Student: The binder covers a strand near the target's C-terminus, along with neighbouring loops and hydrophobic side chains. The target is a Rieske domain-containing protein from Planctomycetota, possibly just one domain of it.

Target: MDAKFPTHSSPPKTLPSGDEFPPSVPPARHDPELPSPARRQFFGRLAGTIAAAGGWNRLLVRLLTGLGSVLSVAAGYAGVRFLWPRNPRRPGDWIPIAPIGRIVPDTVHTAWLNTLGVYVVRQSGEQGEQIVVLKASCTHLGCMTQWDAGLRQFVCPCHGSAFDKEGQRLRGPARRALERCAVNLADGVLLVNTGLTFRKENGGWDDPRSFVMLEHGVG

Starting 66-residue minibinder: SEERERYEGKMKLLYKHVKDDPDRMRDFMDLYDKYRNGDFDSWDDFKRNLHKLMRKNGFNVEVPPQ

Backbone model:
């Protein structure tokens, strides 16, 4: 996985039904008011007339066909770029959360739930204090969990899955722990990347990007 | 001591992270050998060097200000 701090945006998902529709291809048979031979002959005469009217017309035809070709290539390129799937799985940007010292010890912080869909958890562990950022989406079907302070559990309202304050699975149909988002430090400020997540079950919670270690005494 | 056990746990976590990269593993073994032999000037010197190596290997470690 890429540990570098990404600075580019993720592309959107593809739009439906776009690849056969470059702009402006009209159906030829839906024009019953046109006298076909005169219209085809008129367009043919227009192109022929431009070419037959001396050197000036030849210059104009070359400029018009060149411009038309450039515009057609540009439109085709824009259509392909618009319809071509961007990489929707690229990691998102790093988002500053707060200075580490303002993240209260032994606490589940829900302040970023509505804006980022995450919990920020500062807790004591076997190797000292750590901060992790948990994705609030339930690992069953993606419903948003809620923190129940009385139970000290995250509870999914959809099917009753529950997770402990570290995000580990306790009960219900979810089969995995909550995912951790990638975290980083910049000058003592916690950063999160919600587009890059780590699963406990494949060892992702051991990945250095899935937590911040705090030495004793960090305010 | 409890602090010593925590720091030995940190070394185990670092080992698990670097064991498949020969250059990073060499850096880890240099630290570990000094730790085993008591070749750090102090316990604080060991802690600083471990945190430095962990940061070099992508861990996010915050220490109190001096």

How do they meet?

Tutor: Every structure and binding effect here is computed, not measured. Binder N60 and E62 pair backbone to backbone with target M213 and E215. From the binder's first helix, K10 and K16 form salt bridges with target E215 and D206.

Student: Does N60→D in the binder's strand weaken or strengthen binding?

Tutor: It greatly weakens predicted binding. N60 hydrogen-bonds to the backbone of target V183 and L185, whereas the variant has no reliable placement. Aspartate adds a charge and cannot donate those bonds, which may explain it. The start remains the running best.

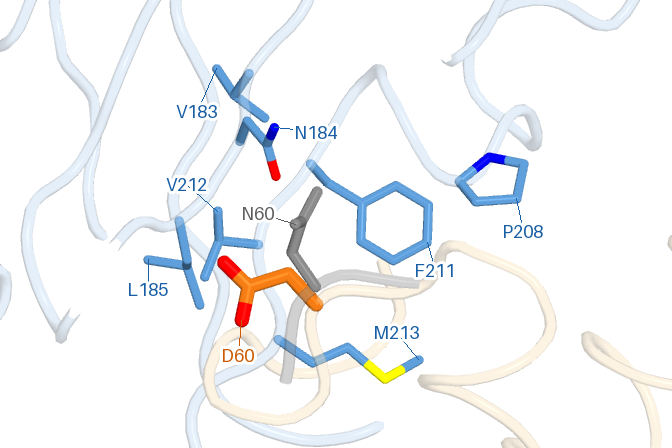
N60→D laid onto the earlier pose near target V183, N184 and L185, with the old side chain gray, the new orange and target residues blue. Dashes in these pictures mark polar contacts in a single prediction; the description keeps to bonds found in a majority of the models.

Student: How is binding affected by R6→A with V61→M?

Tutor: Negatively, in the prediction. Binder position 6, in the first helix, trades target Q127 for V218, while strand position 61 stays against target M213. Binder K10 loses its salt bridge, a plausible cost that neither change can be blamed for alone.

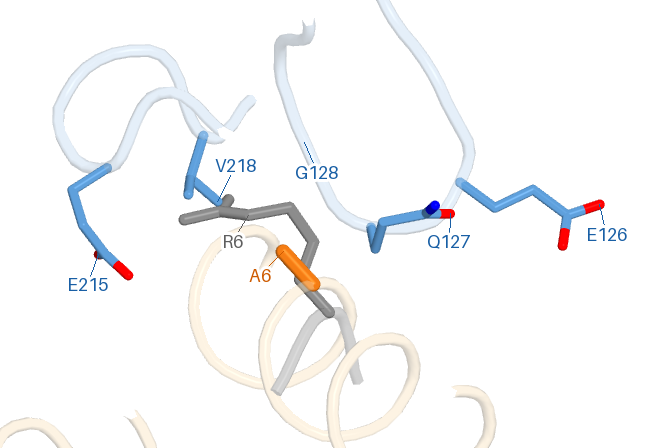
R6→A with target Q127, E215 and V218.

Student: In your view, does G58→P push affinity up or down?

Tutor: Predicted affinity goes far down. This binder loop glycine only grazes target P208, yet the variant finds no convincing fit. Proline may forbid the backbone shape leading into the strand.

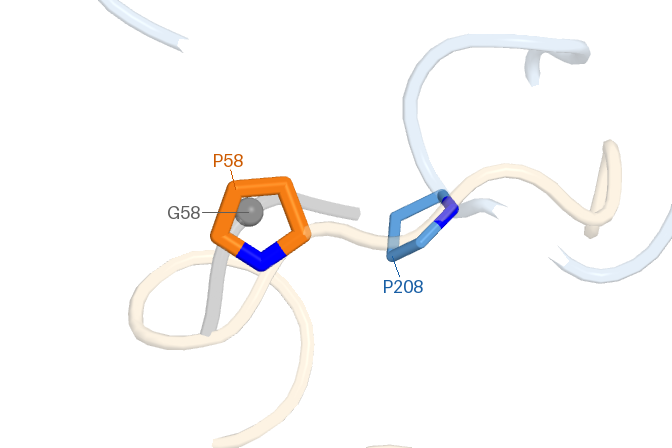
G58→P on the earlier pose, beside target P208.

Student: Does E62→I retain, exceed or fall short of the running best's binding?

Tutor: It is predicted to exceed it by far, and becomes the running best. Isoleucine keeps the backbone pairing and adds contacts with target I100, L185 and V212. That greasy patch probably suits a hydrocarbon better than a carboxylate.

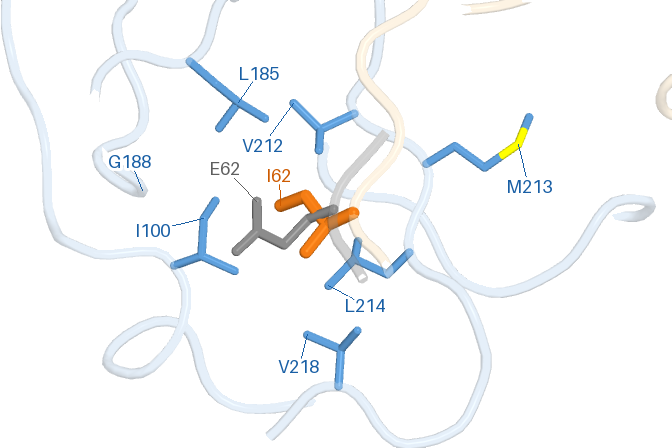
E62→I among target I100, L185 and V212.

Student: Classify G9→R with N60→Q as affinity-enhancing, affinity-reducing or neutral.

Tutor: Affinity-enhancing, as modelled. In the first helix, glycine hardly reaches the target, whereas arginine hydrogen-bonds to the backbone of target E126. Binder Q60 gives up contact with target L185 but hydrogen-bonds to N184. Either could help, and both join I62 in the running best.

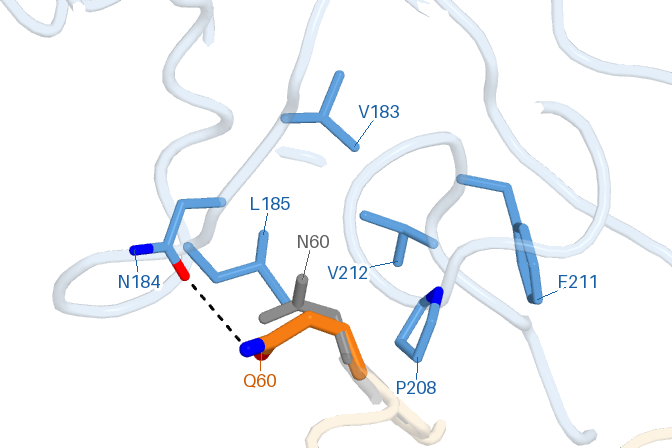
N60→Q near target N184, L185 and V212.

Student: Does Q60→N with I62→Y weaken or strengthen binding?

Tutor: Neither; predicted binding is about steady. Binder N60 hydrogen-bonds to the backbone of target V183 in place of N184, and Y62 still covers target I100 and L185. A ring seems acceptable on this patch, but the running best stands.

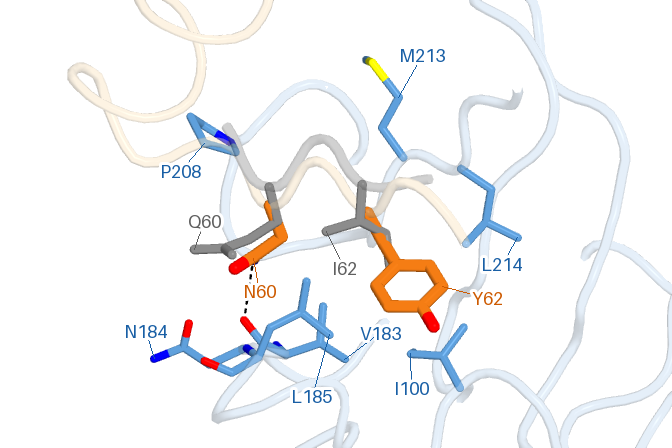
Q60→N and I62→Y with target I100, V183 and L185.

Student: What do Y7→R and G58→S together do to binding?

Tutor: They are predicted to harm it severely. Binder Y7, in the first helix, hydrogen-bonds to target E215, and the variant cannot be placed with confidence. Losing either the tyrosine or glycine's flexibility could be responsible.

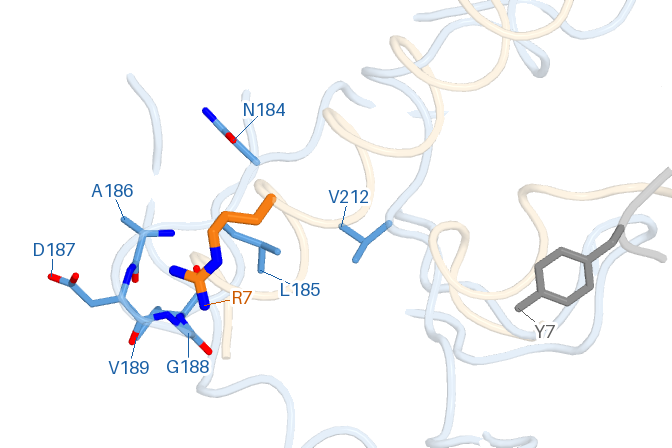
Y7→R laid onto the earlier pose, with target N184, L185 and V212.

Student: Would Q60→Y with I62→H move affinity up or down?

Tutor: Sharply down, by the prediction. No dependable arrangement replaces the old contacts with target N184 and the hydrophobic patch. Tyrosine may crowd position 60, or histidine may be too polar at 62.

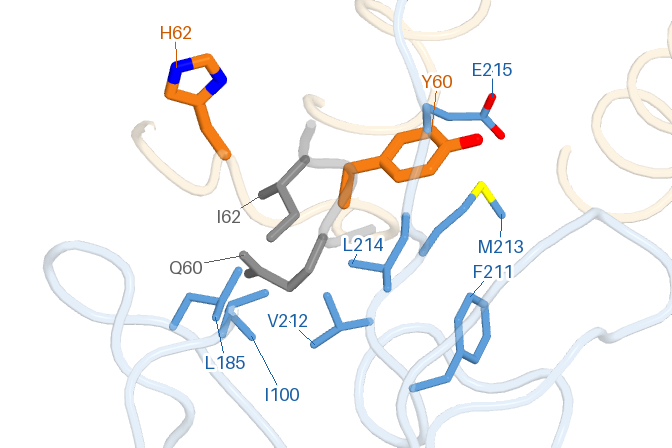
Q60→Y and I62→H on the earlier pose, near target I100, L185 and V212.

Student: Does K47→L match, exceed or fall short of the running best?

Tutor: Its predicted binding falls short. In the binder's third helix, lysine just brushes target V218, while leucine rests against it. That added contact doesn't explain the decline.

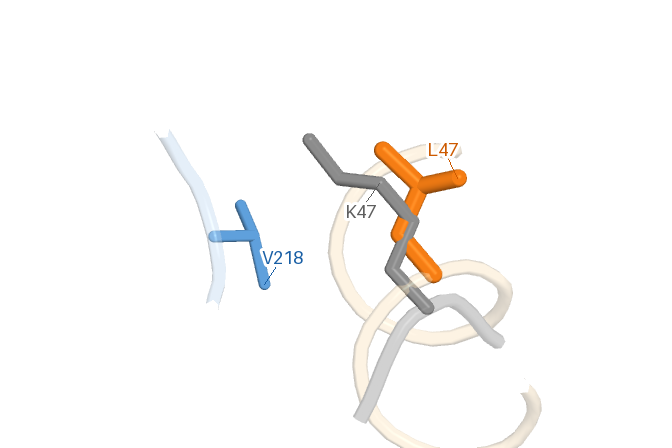
K47→L beside target V218.

Student: Is M54→E with Q60→S affinity-enhancing, affinity-reducing or neutral?

Tutor: Strongly affinity-reducing, as computed. Binder M54, in the third helix, lies against target M213, and the variant's position is uncertain. Glutamate may bury a charge there, while serine may be too short to replace glutamine's bond to target N184.

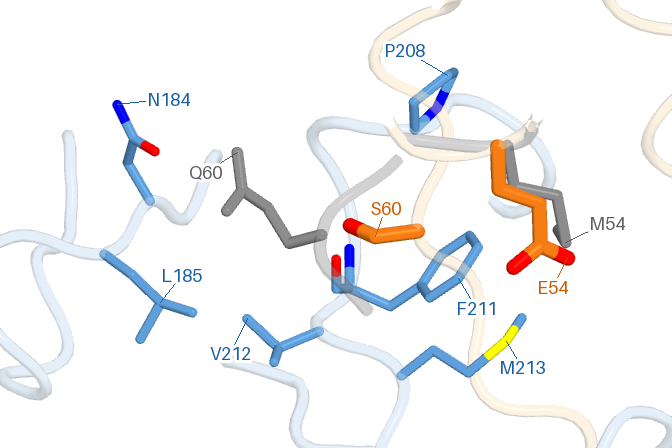
M54→E and Q60→S on the earlier pose, near target N184 and M213.

Student: Does H51→R with I62→E weaken or strengthen binding?

Tutor: It weakens predicted binding greatly. In the third helix, arginine turns histidine's contact with target E215 into a salt bridge, but binder position 62 loses target I100, L185 and V212. Given the earlier result for E62→I alone, that loss is the likelier cause.

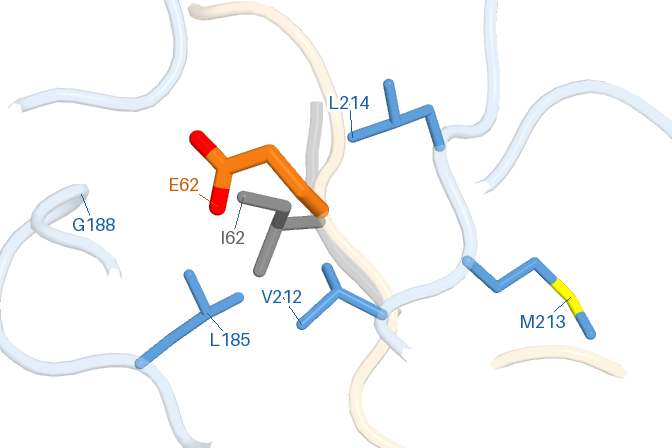
I62→E, with the old binder laid onto the new pose, near target L185, V212 and L214.

Student: How does binding respond to R6→V with K10→D?

Tutor: Very negatively, in the prediction. Both original binder residues form salt bridges with target E215 in the running best, and the variant has no trustworthy placement. Removing both positive charges and adding an acid probably turns attraction into repulsion.

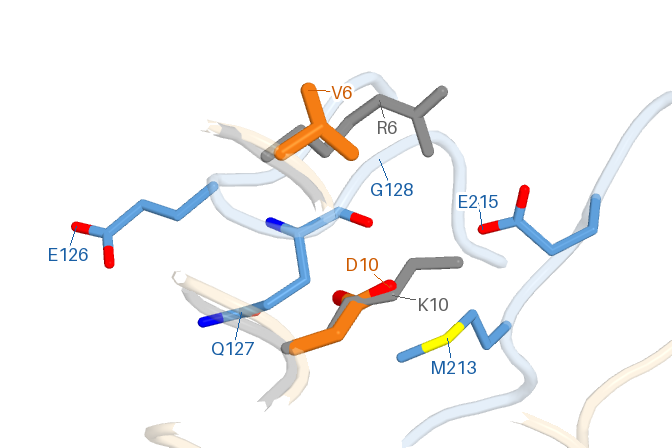
R6→V and K10→D on the earlier pose, near target Q127 and E215.

Student: Do you expect V61→E to push affinity up or down?

Tutor: Far down, as modelled. Binder V61 sits against target M213, and with glutamate no clear complex emerges. A charge likely fits poorly against that nonpolar side chain.

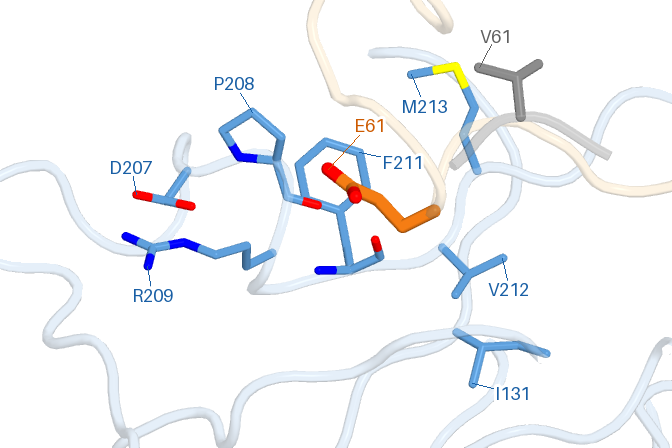
V61→E on the earlier pose, near target F211 and M213.

Student: Determine whether G58→I with V61→W retains, exceeds or falls short of the running best's binding.

Tutor: It is predicted to fall far short. The original residues lie by target P208 and M213, but the variant's contacts are unresolved. Isoleucine could strain the loop, or tryptophan could overfill valine's space.

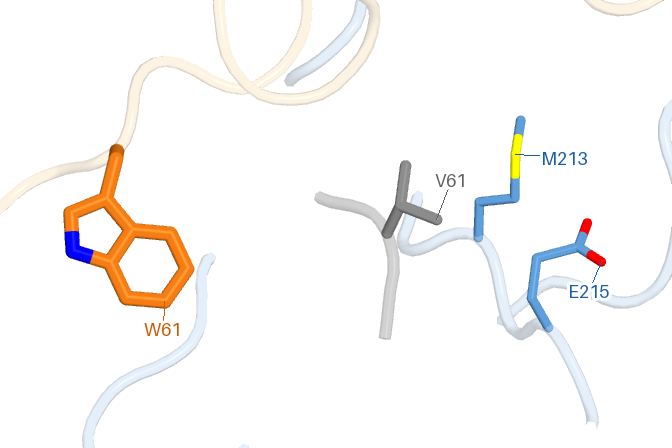
V61→W on the earlier pose, beside target M213 and E215.

Student: How would you classify the effect of F28→Y with I62→Y on affinity?

Tutor: Neutral in the prediction, so the running best stays. Binder position 28, in the second helix, makes no lasting target contact either way. Y62 keeps target I100, L185 and L214, again suggesting that tyrosine can stand in for isoleucine.

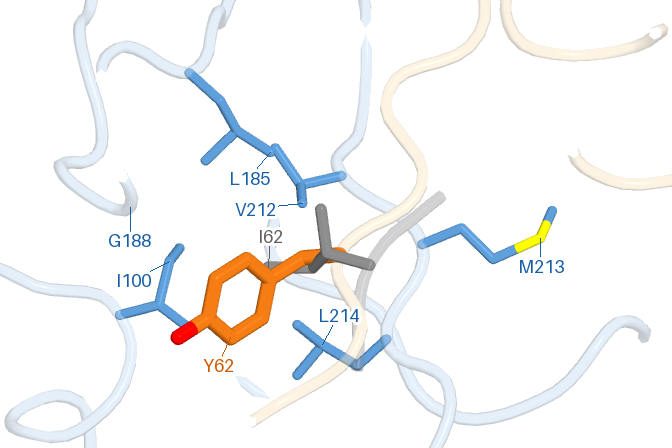
I62→Y among target I100, L185 and L214.

Student: Does Y7→E with Q60→G weaken or strengthen binding?

Tutor: It weakens modelled binding substantially. The old side chains hydrogen-bond to target E215 and N184, and the variant lacks a credible fit. Glutamate may repel E215, and glycine may loosen the binder's strand.

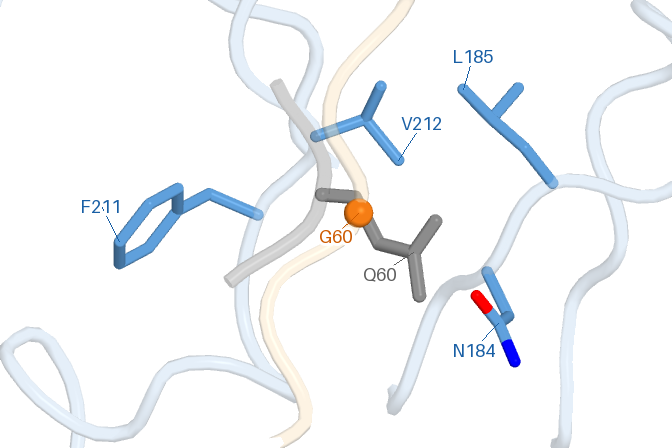
Q60→G near target N184, L185 and V212.

Student: How is binding affected by K10→R with L13→F?

Tutor: Very negatively, as computed. Both first-helix positions keep their partners, including target D206 and F211 for position 13, and R10 even adds hydrogen bonds to the target backbone. Binder R6 loses its salt bridge and P64 its contact with target L214, but the contacts hardly explain so large a drop.

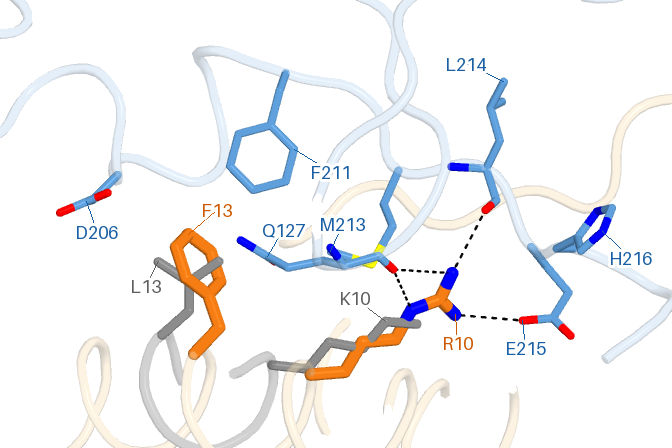
K10→R and L13→F with target Q127, D206, F211 and E215.

Student: Would you say F59→Y with Q60→N sends affinity up or down?

Tutor: Up, by the prediction, so both are kept. Binder loop position 59 stays on target P208 and F211, now with a hydroxyl. N60 lacks glutamine's hydrogen bond to target N184 but nestles against N184 and L185, and binder K10 gains a bond to the backbone of target Q127. Neither change is tested alone here, so the credit belongs to the pair.

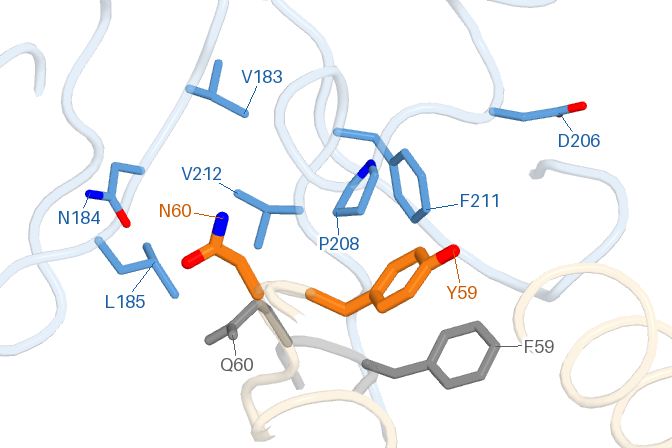
F59→Y and Q60→N near target N184, L185, P208 and F211.

Student: Which design is best overall?

Tutor: That one, with predicted binding far better than the start's. It carries G9→R, F59→Y and E62→I, with position 60 back to asparagine.

Final sequence: SEERERYERKMKLLYKHVKDDPDRMRDFMDLYDKYRNGDFDSWDDFKRNLHKLMRKNGYNVIVPPQ

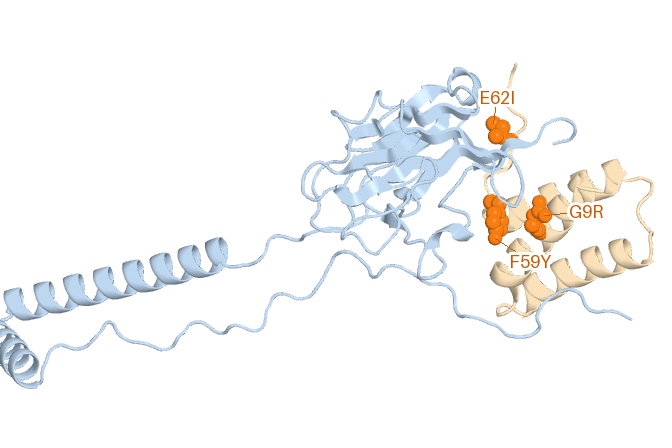
The final complex, with the target pale blue, the binder pale orange and side chains that differ from the start as orange spheres.

Student: What does this target want from a binder?

Tutor: The predictions favor a strand paired with target M213 and E215, with isoleucine or tyrosine at binder position 62 facing the patch around target L185. They favor a neutral amide at binder position 60, nonpolar V61 and M54 against target M213, and an aromatic ring at 59 over target P208 and F211. In the binder's first helix, they favor Y7 and K10 engaging target E215, with arginines at 6 and 9 along the target loop around Q127, though that evidence comes from paired changes.

The clearest things to avoid in the binder are acids at 60, 61 or 62 and proline in place of G58. Leucine at 47 also fares worse. Paired changes further caution against other replacements for G58, acids at 7, 10 or 54, and extra bulk at 10, 13 or 61.